Mutating a nanobody against a Nif11 domain-containing protein

Target, a Nif11 domain-containing protein: MQPTPMTQTDAAVFGRLIKPDHSDFSPTAAREILSLQFDDDDKARMHQLSLKAQEGTLTPDEQAEIESYRRAGYMLGVLWSKARLSLSRAGLGAANGHHT

Starting nanobody, numbered sequentially along the chain: QVQLQESGGGLVQAGGSLRLSCAASGTDFSRQSMGWYRQAPGKEREFVAAINSVGDTDYADSVKGRFTISRDNAKNTVYLQMNSLKPEDTAVYYCAVSKEPDYWPYLFDYWGQGTQVTVSS

All structures and effects on binding here are a prediction model's estimates, not measurements.

The first mutant carries p.Asp56Arg and p.Asp58Ser in CDR2 and p.Tyr103Thr in CDR3; predicted target binding is greatly diminished. In the starting design, our first reference, Asp56 and Asp58 form salt bridges with the target's Arg84 and Lys43, while Tyr103 lies against its Tyr74 and Gly77. The mutant cannot be placed reliably. Removing acids and putting an arginine near Arg84 plausibly spoils the charge match, but the three effects cannot be separated.

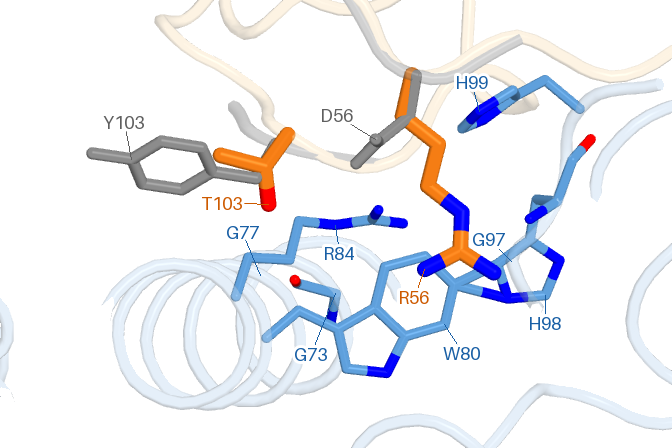
Binder p.Tyr103Thr and p.Asp56Arg, laid onto the earlier pose near target Gly73, Gly77, Trp80 and Arg84, with old side chains gray, new ones orange and target residues blue. Throughout, dashed lines are the polar contacts of just the one model drawn; some don't hold up in repeat predictions, and the text doesn't count them.

Think of p.Asp56Asn with p.Glu100Tyr, in CDR3, as roughly neutral for predicted binding. The uncharged Asn56 gives up the salt bridge to target Arg84 and only grazes target Gln37. Tyr100 rests against target Arg70, whereas the glutamate had no steady partner. A gain may offset a loss, or neither may matter much. The reference is unchanged.

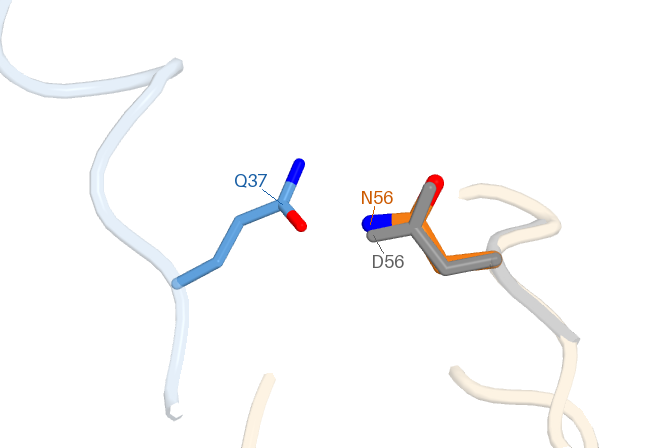
Binder p.Asp56Asn near target Gln37, with the old binder laid onto the new pose.

With p.Asp56Thr and CDR3's p.Asp109Tyr, predicted binding comes out weaker than for the reference. The aspartates paired with target Arg84 and Arg70, respectively, and neither replacement is charged. No dependable pose emerges. Since the previous mutant tolerates losing Asp56, suspicion falls on the loss of Asp109, though this is only an inference.

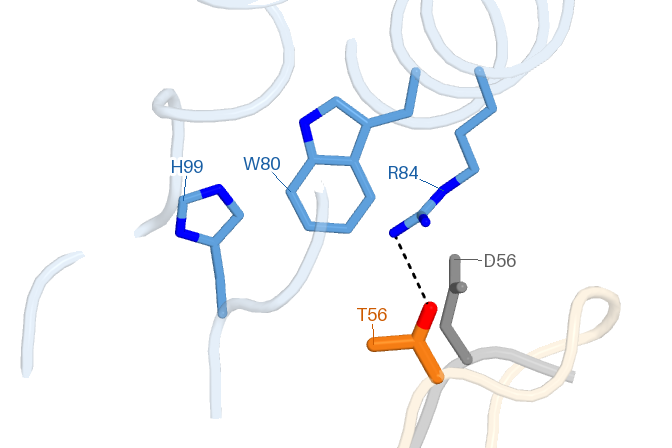
Binder p.Asp56Thr near target Trp80 and Arg84.

The next mutant carries p.Phe108Ile in CDR3; predicted target binding is diminished. Phe108 makes a backbone hydrogen bond to target Ser50, and the mutant's placement is uncertain. Isoleucine has the same backbone groups, so that contact does not explain the loss. Perhaps the phenyl ring supports the loop's shape in a way a beta-branched side chain cannot.

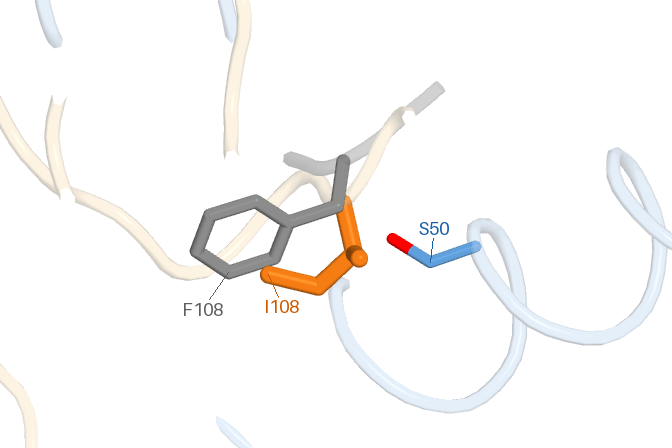
Binder p.Phe108Ile near target Ser50.

Think of p.Tyr103Ala with p.Pro105Val, both in CDR3, as a predicted upgrade to binding. Ala103 gives up the tyrosine's contacts with target Tyr74 and Gly77. Val105, however, settles against target Phe38 and Met46, a hydrophobic patch that suits its methyl groups and that proline did not steadily reach. Elsewhere, binder Val54 meets target Trp80 and binder Asp58 hydrogen-bonds to target His47, while binder Leu107 leaves target Tyr69. The new hydrophobic contact is a plausible cause, but credit belongs to the pair. This mutant becomes the reference.

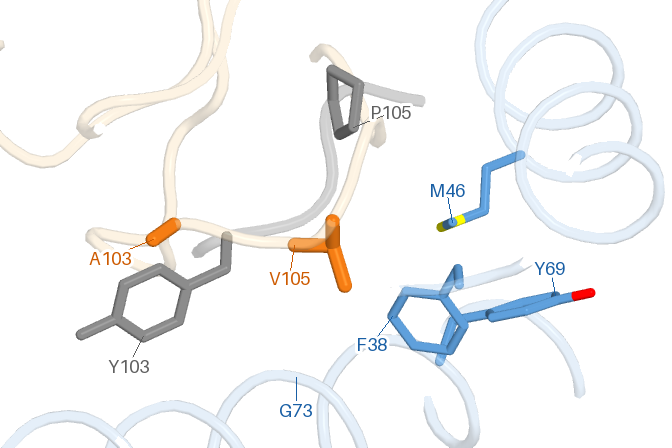
Binder p.Pro105Val and p.Tyr103Ala near target Phe38, Met46, Tyr69 and Gly73, with the old binder laid onto the new pose.

With p.Gln32Arg in CDR1 and p.Glu100Asp and p.Trp104Pro in CDR3, predicted binding comes out stronger than for the reference. Position 32 has no steady target contact before or after. Glu100 only brushed target Arg70, whereas the shorter Asp100 lies against it and forms a salt bridge. Pro104 keeps the tryptophan's contacts with target Leu76 and Trp80, and trades Phe38 for Gly73.

Binder Ala103 now also reaches target Gly73, and Leu107 regains target Tyr69, although binder Lys99 comes near the like-charged Arg70. A glycine leaves a helix surface exposed, so compact residues may let the loop sit closer. All three mutations enter the reference.

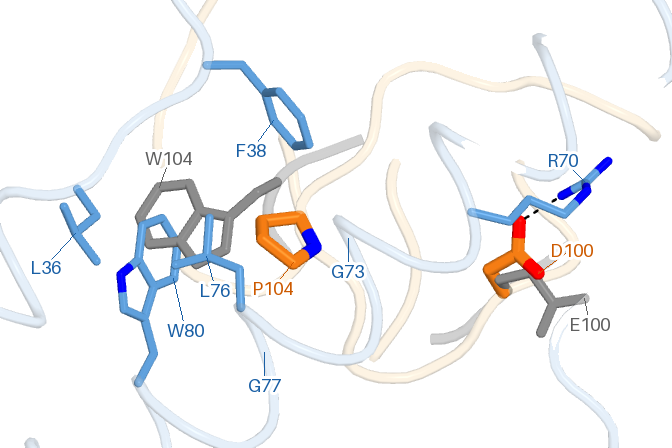
Binder p.Trp104Pro and p.Glu100Asp near target Phe38, Arg70, Gly73, Leu76 and Trp80.

The next mutant carries p.Asp58Asn in CDR2 with p.Asp102Ser and p.Tyr106Gly in CDR3; predicted target binding is greatly diminished. Asn58 preserves the contacts with target Lys43 and His47, and position 102 merely grazes the target either way. Gly106 retains the backbone hydrogen bond to target Ser50 but has no ring to cover target Lys43, Met46 and His47. The pose shifts, and binder Val105 loses target Met46. The missing ring is the likeliest cause, though it is not tested alone.

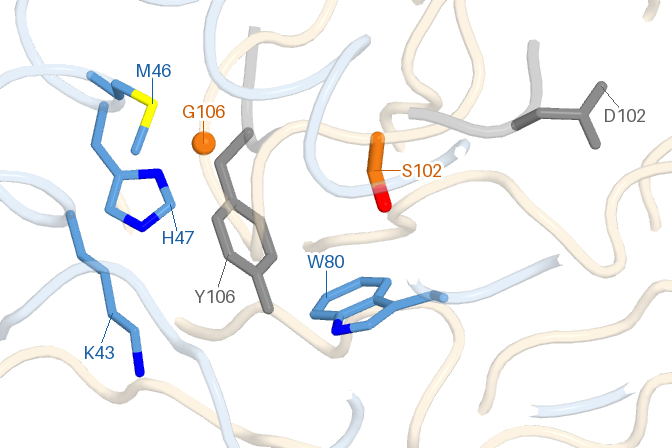
Binder p.Tyr106Gly and p.Asp102Ser near target Lys43, Met46, His47 and Trp80.

Think of p.Val105Arg with p.Leu107Phe, both in CDR3, as a large predicted downgrade to binding. Val105 covered target Phe38 and Met46, and Leu107 fitted among target Met46, Ile66, Tyr69 and Arg70. The mutant has no trustworthy pose. Arginine brings charge to a hydrophobic patch, and phenylalanine may be too bulky for the leucine's site; either could be responsible.

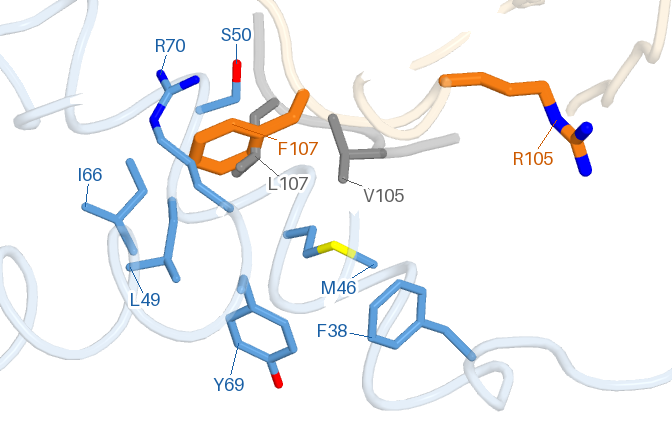
Binder p.Leu107Phe and p.Val105Arg near target Phe38, Met46, Ile66, Tyr69 and Arg70.

With p.Phe108Tyr, predicted binding comes out far weaker than for the reference. Phe108 both lay against target Ser50 and hydrogen-bonded to it through the backbone, but Tyr108 hardly reaches it. Binder Asp58 also loses its hydrogen bond to target His47. Taken with the isoleucine result, this suggests a site particular about shape, where even an added hydroxyl unsettles the loop.

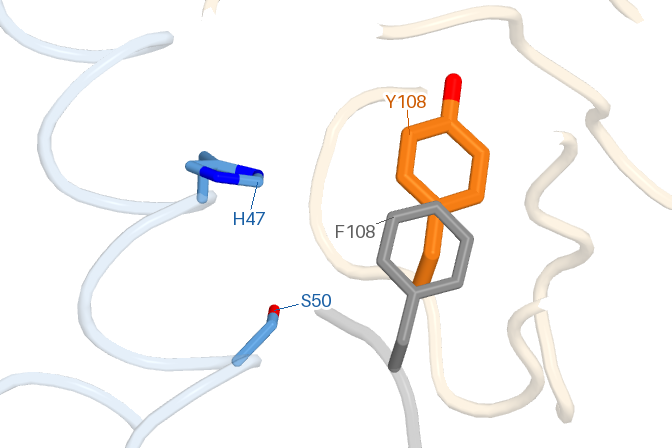
Binder p.Phe108Tyr near target His47 and Ser50.

The next mutant carries p.Asp56Leu and p.Ala103Gly; predicted target binding is diminished. In this reference, Asp56 only skims target Gln37 and Trp80, and leucine makes fuller contact with them. Gly103, lacking alanine's methyl group, nearly loses target Gly73, and binder Asp100 no longer rests on target Arg70. A more flexible CDR3 may cost more than the leucine adds.

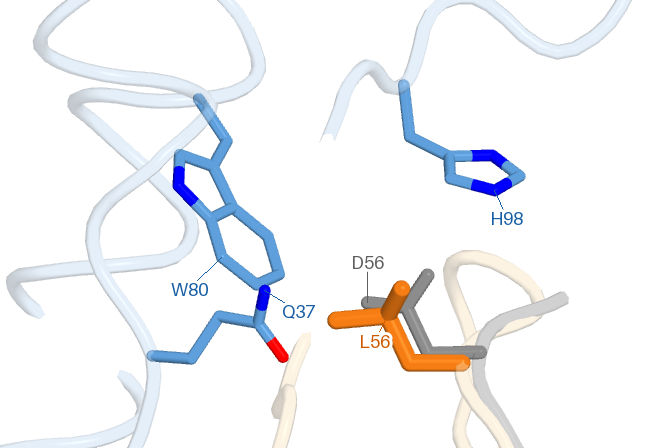
Binder p.Asp56Leu near target Gln37 and Trp80.

Think of CDR2's p.Thr57Gly with p.Val105Pro as a predicted downgrade to binding. Gly57 loses a marginal contact with target Lys43. The restored proline leaves target Phe38 and Met46 and just brushes His47. Binder Asp56 recovers its salt bridge to target Arg84, but binder Val54 and Ala103 lose target Trp80 and Gly73. The result is consistent with valine mattering at 105, although Gly57 may contribute.

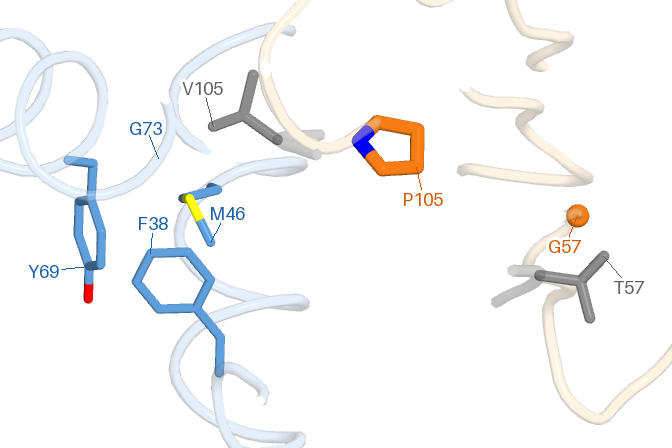
Binder p.Val105Pro and p.Thr57Gly, with target Phe38, Met46, Tyr69 and Gly73.

With p.Val54Phe in CDR2, predicted binding comes out stronger than for the reference. Valine already touched target Trp80 and Arg84. Phenylalanine keeps these, extends to target Gly77 and adds a backbone hydrogen bond to Arg84. A broad ring probably suits the flat faces of tryptophan and arginine and fills the space above the glycine. This single mutation earns the credit and joins the reference.

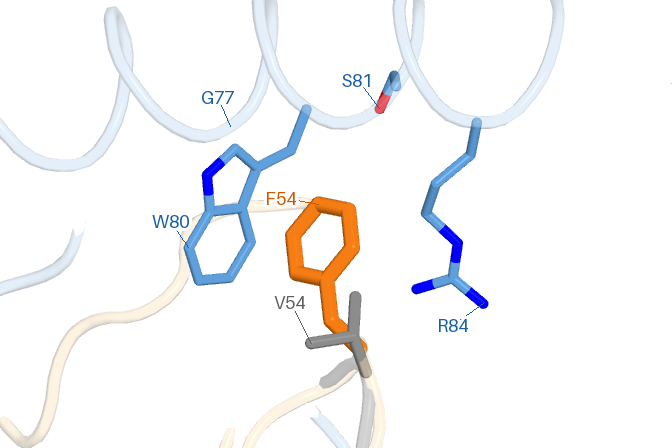
Binder p.Val54Phe near target Gly77, Trp80, Ser81 and Arg84.

The next mutant carries p.Phe54Leu and, in CDR3, p.Lys99Gln; predicted target binding is diminished. Leu54 holds only target Trp80, losing Gly77 and Arg84, and binder Pro104 slips off Trp80. Gln99 removes the like-charge pairing with target Arg70, but also most of the lysine's contact with it. Any electrostatic relief is apparently outweighed, and hydrophobicity alone seems insufficient at 54.

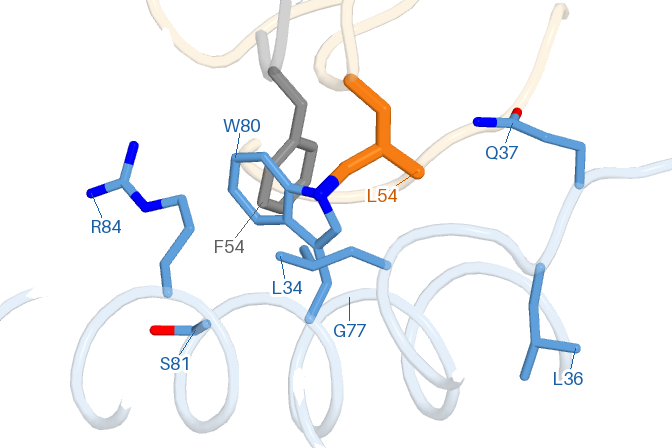
Binder p.Phe54Leu near target Gly77, Trp80, Ser81 and Arg84.

Think of CDR2's p.Gly55Tyr with p.Tyr106Arg as a large predicted downgrade to binding. Gly55 had no steady target contact, while Tyr106 covered target Lys43, Met46 and His47. No reliable pose is found. Arginine would bring positive charge beside Lys43, and tyrosine at 55 may strain a turn that needs glycine, so the blame is unresolved.

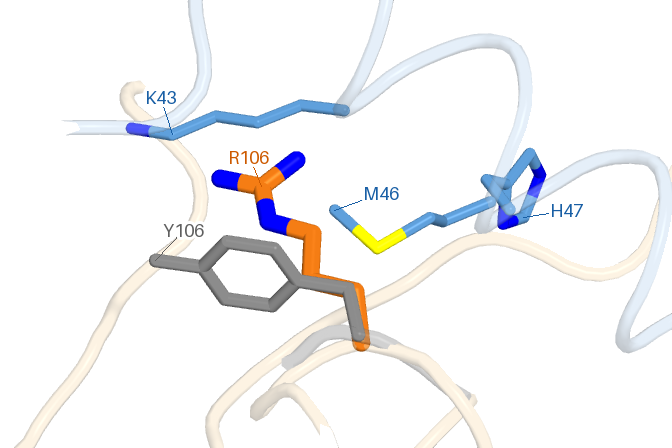
Binder p.Tyr106Arg near target Lys43, Met46 and His47.

With p.Ala50His in CDR2, predicted binding comes out weaker than for the reference. Binder Ala50 lightly touched target His47, and the histidine finds no steady partner. Binder Asp58 loses its hydrogen bond to His47, while binder Phe54 loses target Gly77 and its hydrogen bond to target Arg84. The larger side chain probably displaces its CDR2 neighbors.

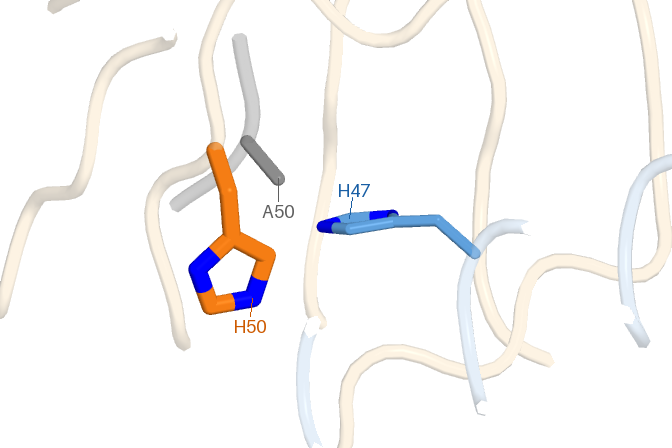
Binder p.Ala50His near target His47.

The next mutant carries p.Asp100Gly; predicted target binding is diminished. Asp100 lay against target Arg70 and formed a salt bridge with it, whereas glycine makes no steady contact. Binder Lys99 is no longer close to Arg70, yet this does not compensate. The isolated change suggests that the aspartate contributes, through its charge, its packing or its restraint of the loop.

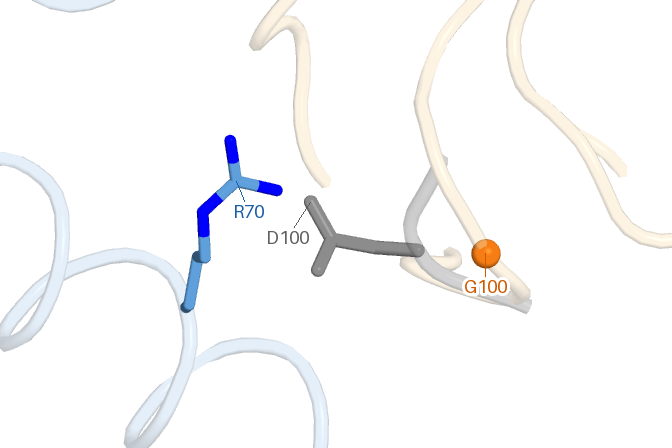
Binder p.Asp100Gly near target Arg70.

The best design overall is therefore the last reference, carrying p.Gln32Arg, p.Val54Phe, p.Glu100Asp, p.Tyr103Ala, p.Trp104Pro and p.Pro105Val. It is predicted to bind far better than the starting nanobody, with a confidently modelled interface.

Final sequence: QVQLQESGGGLVQAGGSLRLSCAASGTDFSRRSMGWYRQAPGKEREFVAAINSFGDTDYADSVKGRFTISRDNAKNTVYLQMNSLKPEDTAVYYCAVSKDPDAPVYLFDYWGQGTQVTVSS

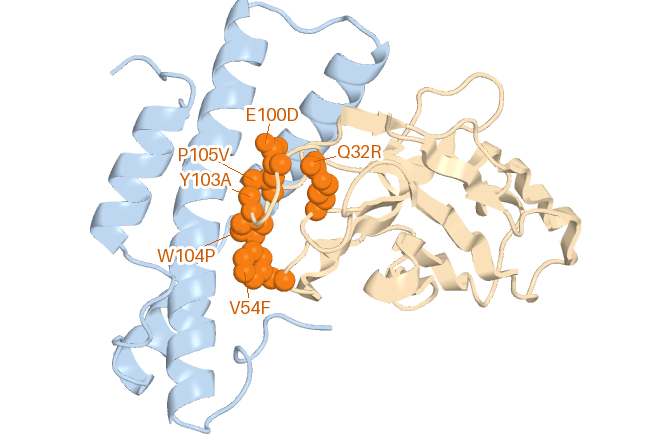
The final complex, with the target pale blue, the binder pale orange and side chains that differ from the start as orange spheres.

On this largely helical target surface, the predictions favor a close-fitting CDR3 with a hydrophobic center. Compact Ala103 and Pro104 lie over target Gly73, Val105 covers target Phe38 and Met46, Tyr106 spans target Lys43 to His47, and Leu107 fits beside target Ile66 and Tyr69. Most of these preferences come from combined mutations and remain tentative. Single mutations support phenylalanine at 54, against target Trp80 and Arg84, phenylalanine at 108, by target Ser50, and aspartate at 100, which joins Asp109 in pairing with target Arg70. Binder Asp58 hydrogen-bonds to target His47, and framework Tyr37, Arg45, Phe47 and Trp111 complete the contact along the target helix from His47 to Gln54.

The predictions argue against bulk at binder position 50, isoleucine or tyrosine at 108, and glycine at 100. Less directly, they discourage arginine at 105 or 106, glycine at 103 or 106, and giving up the acid at 109.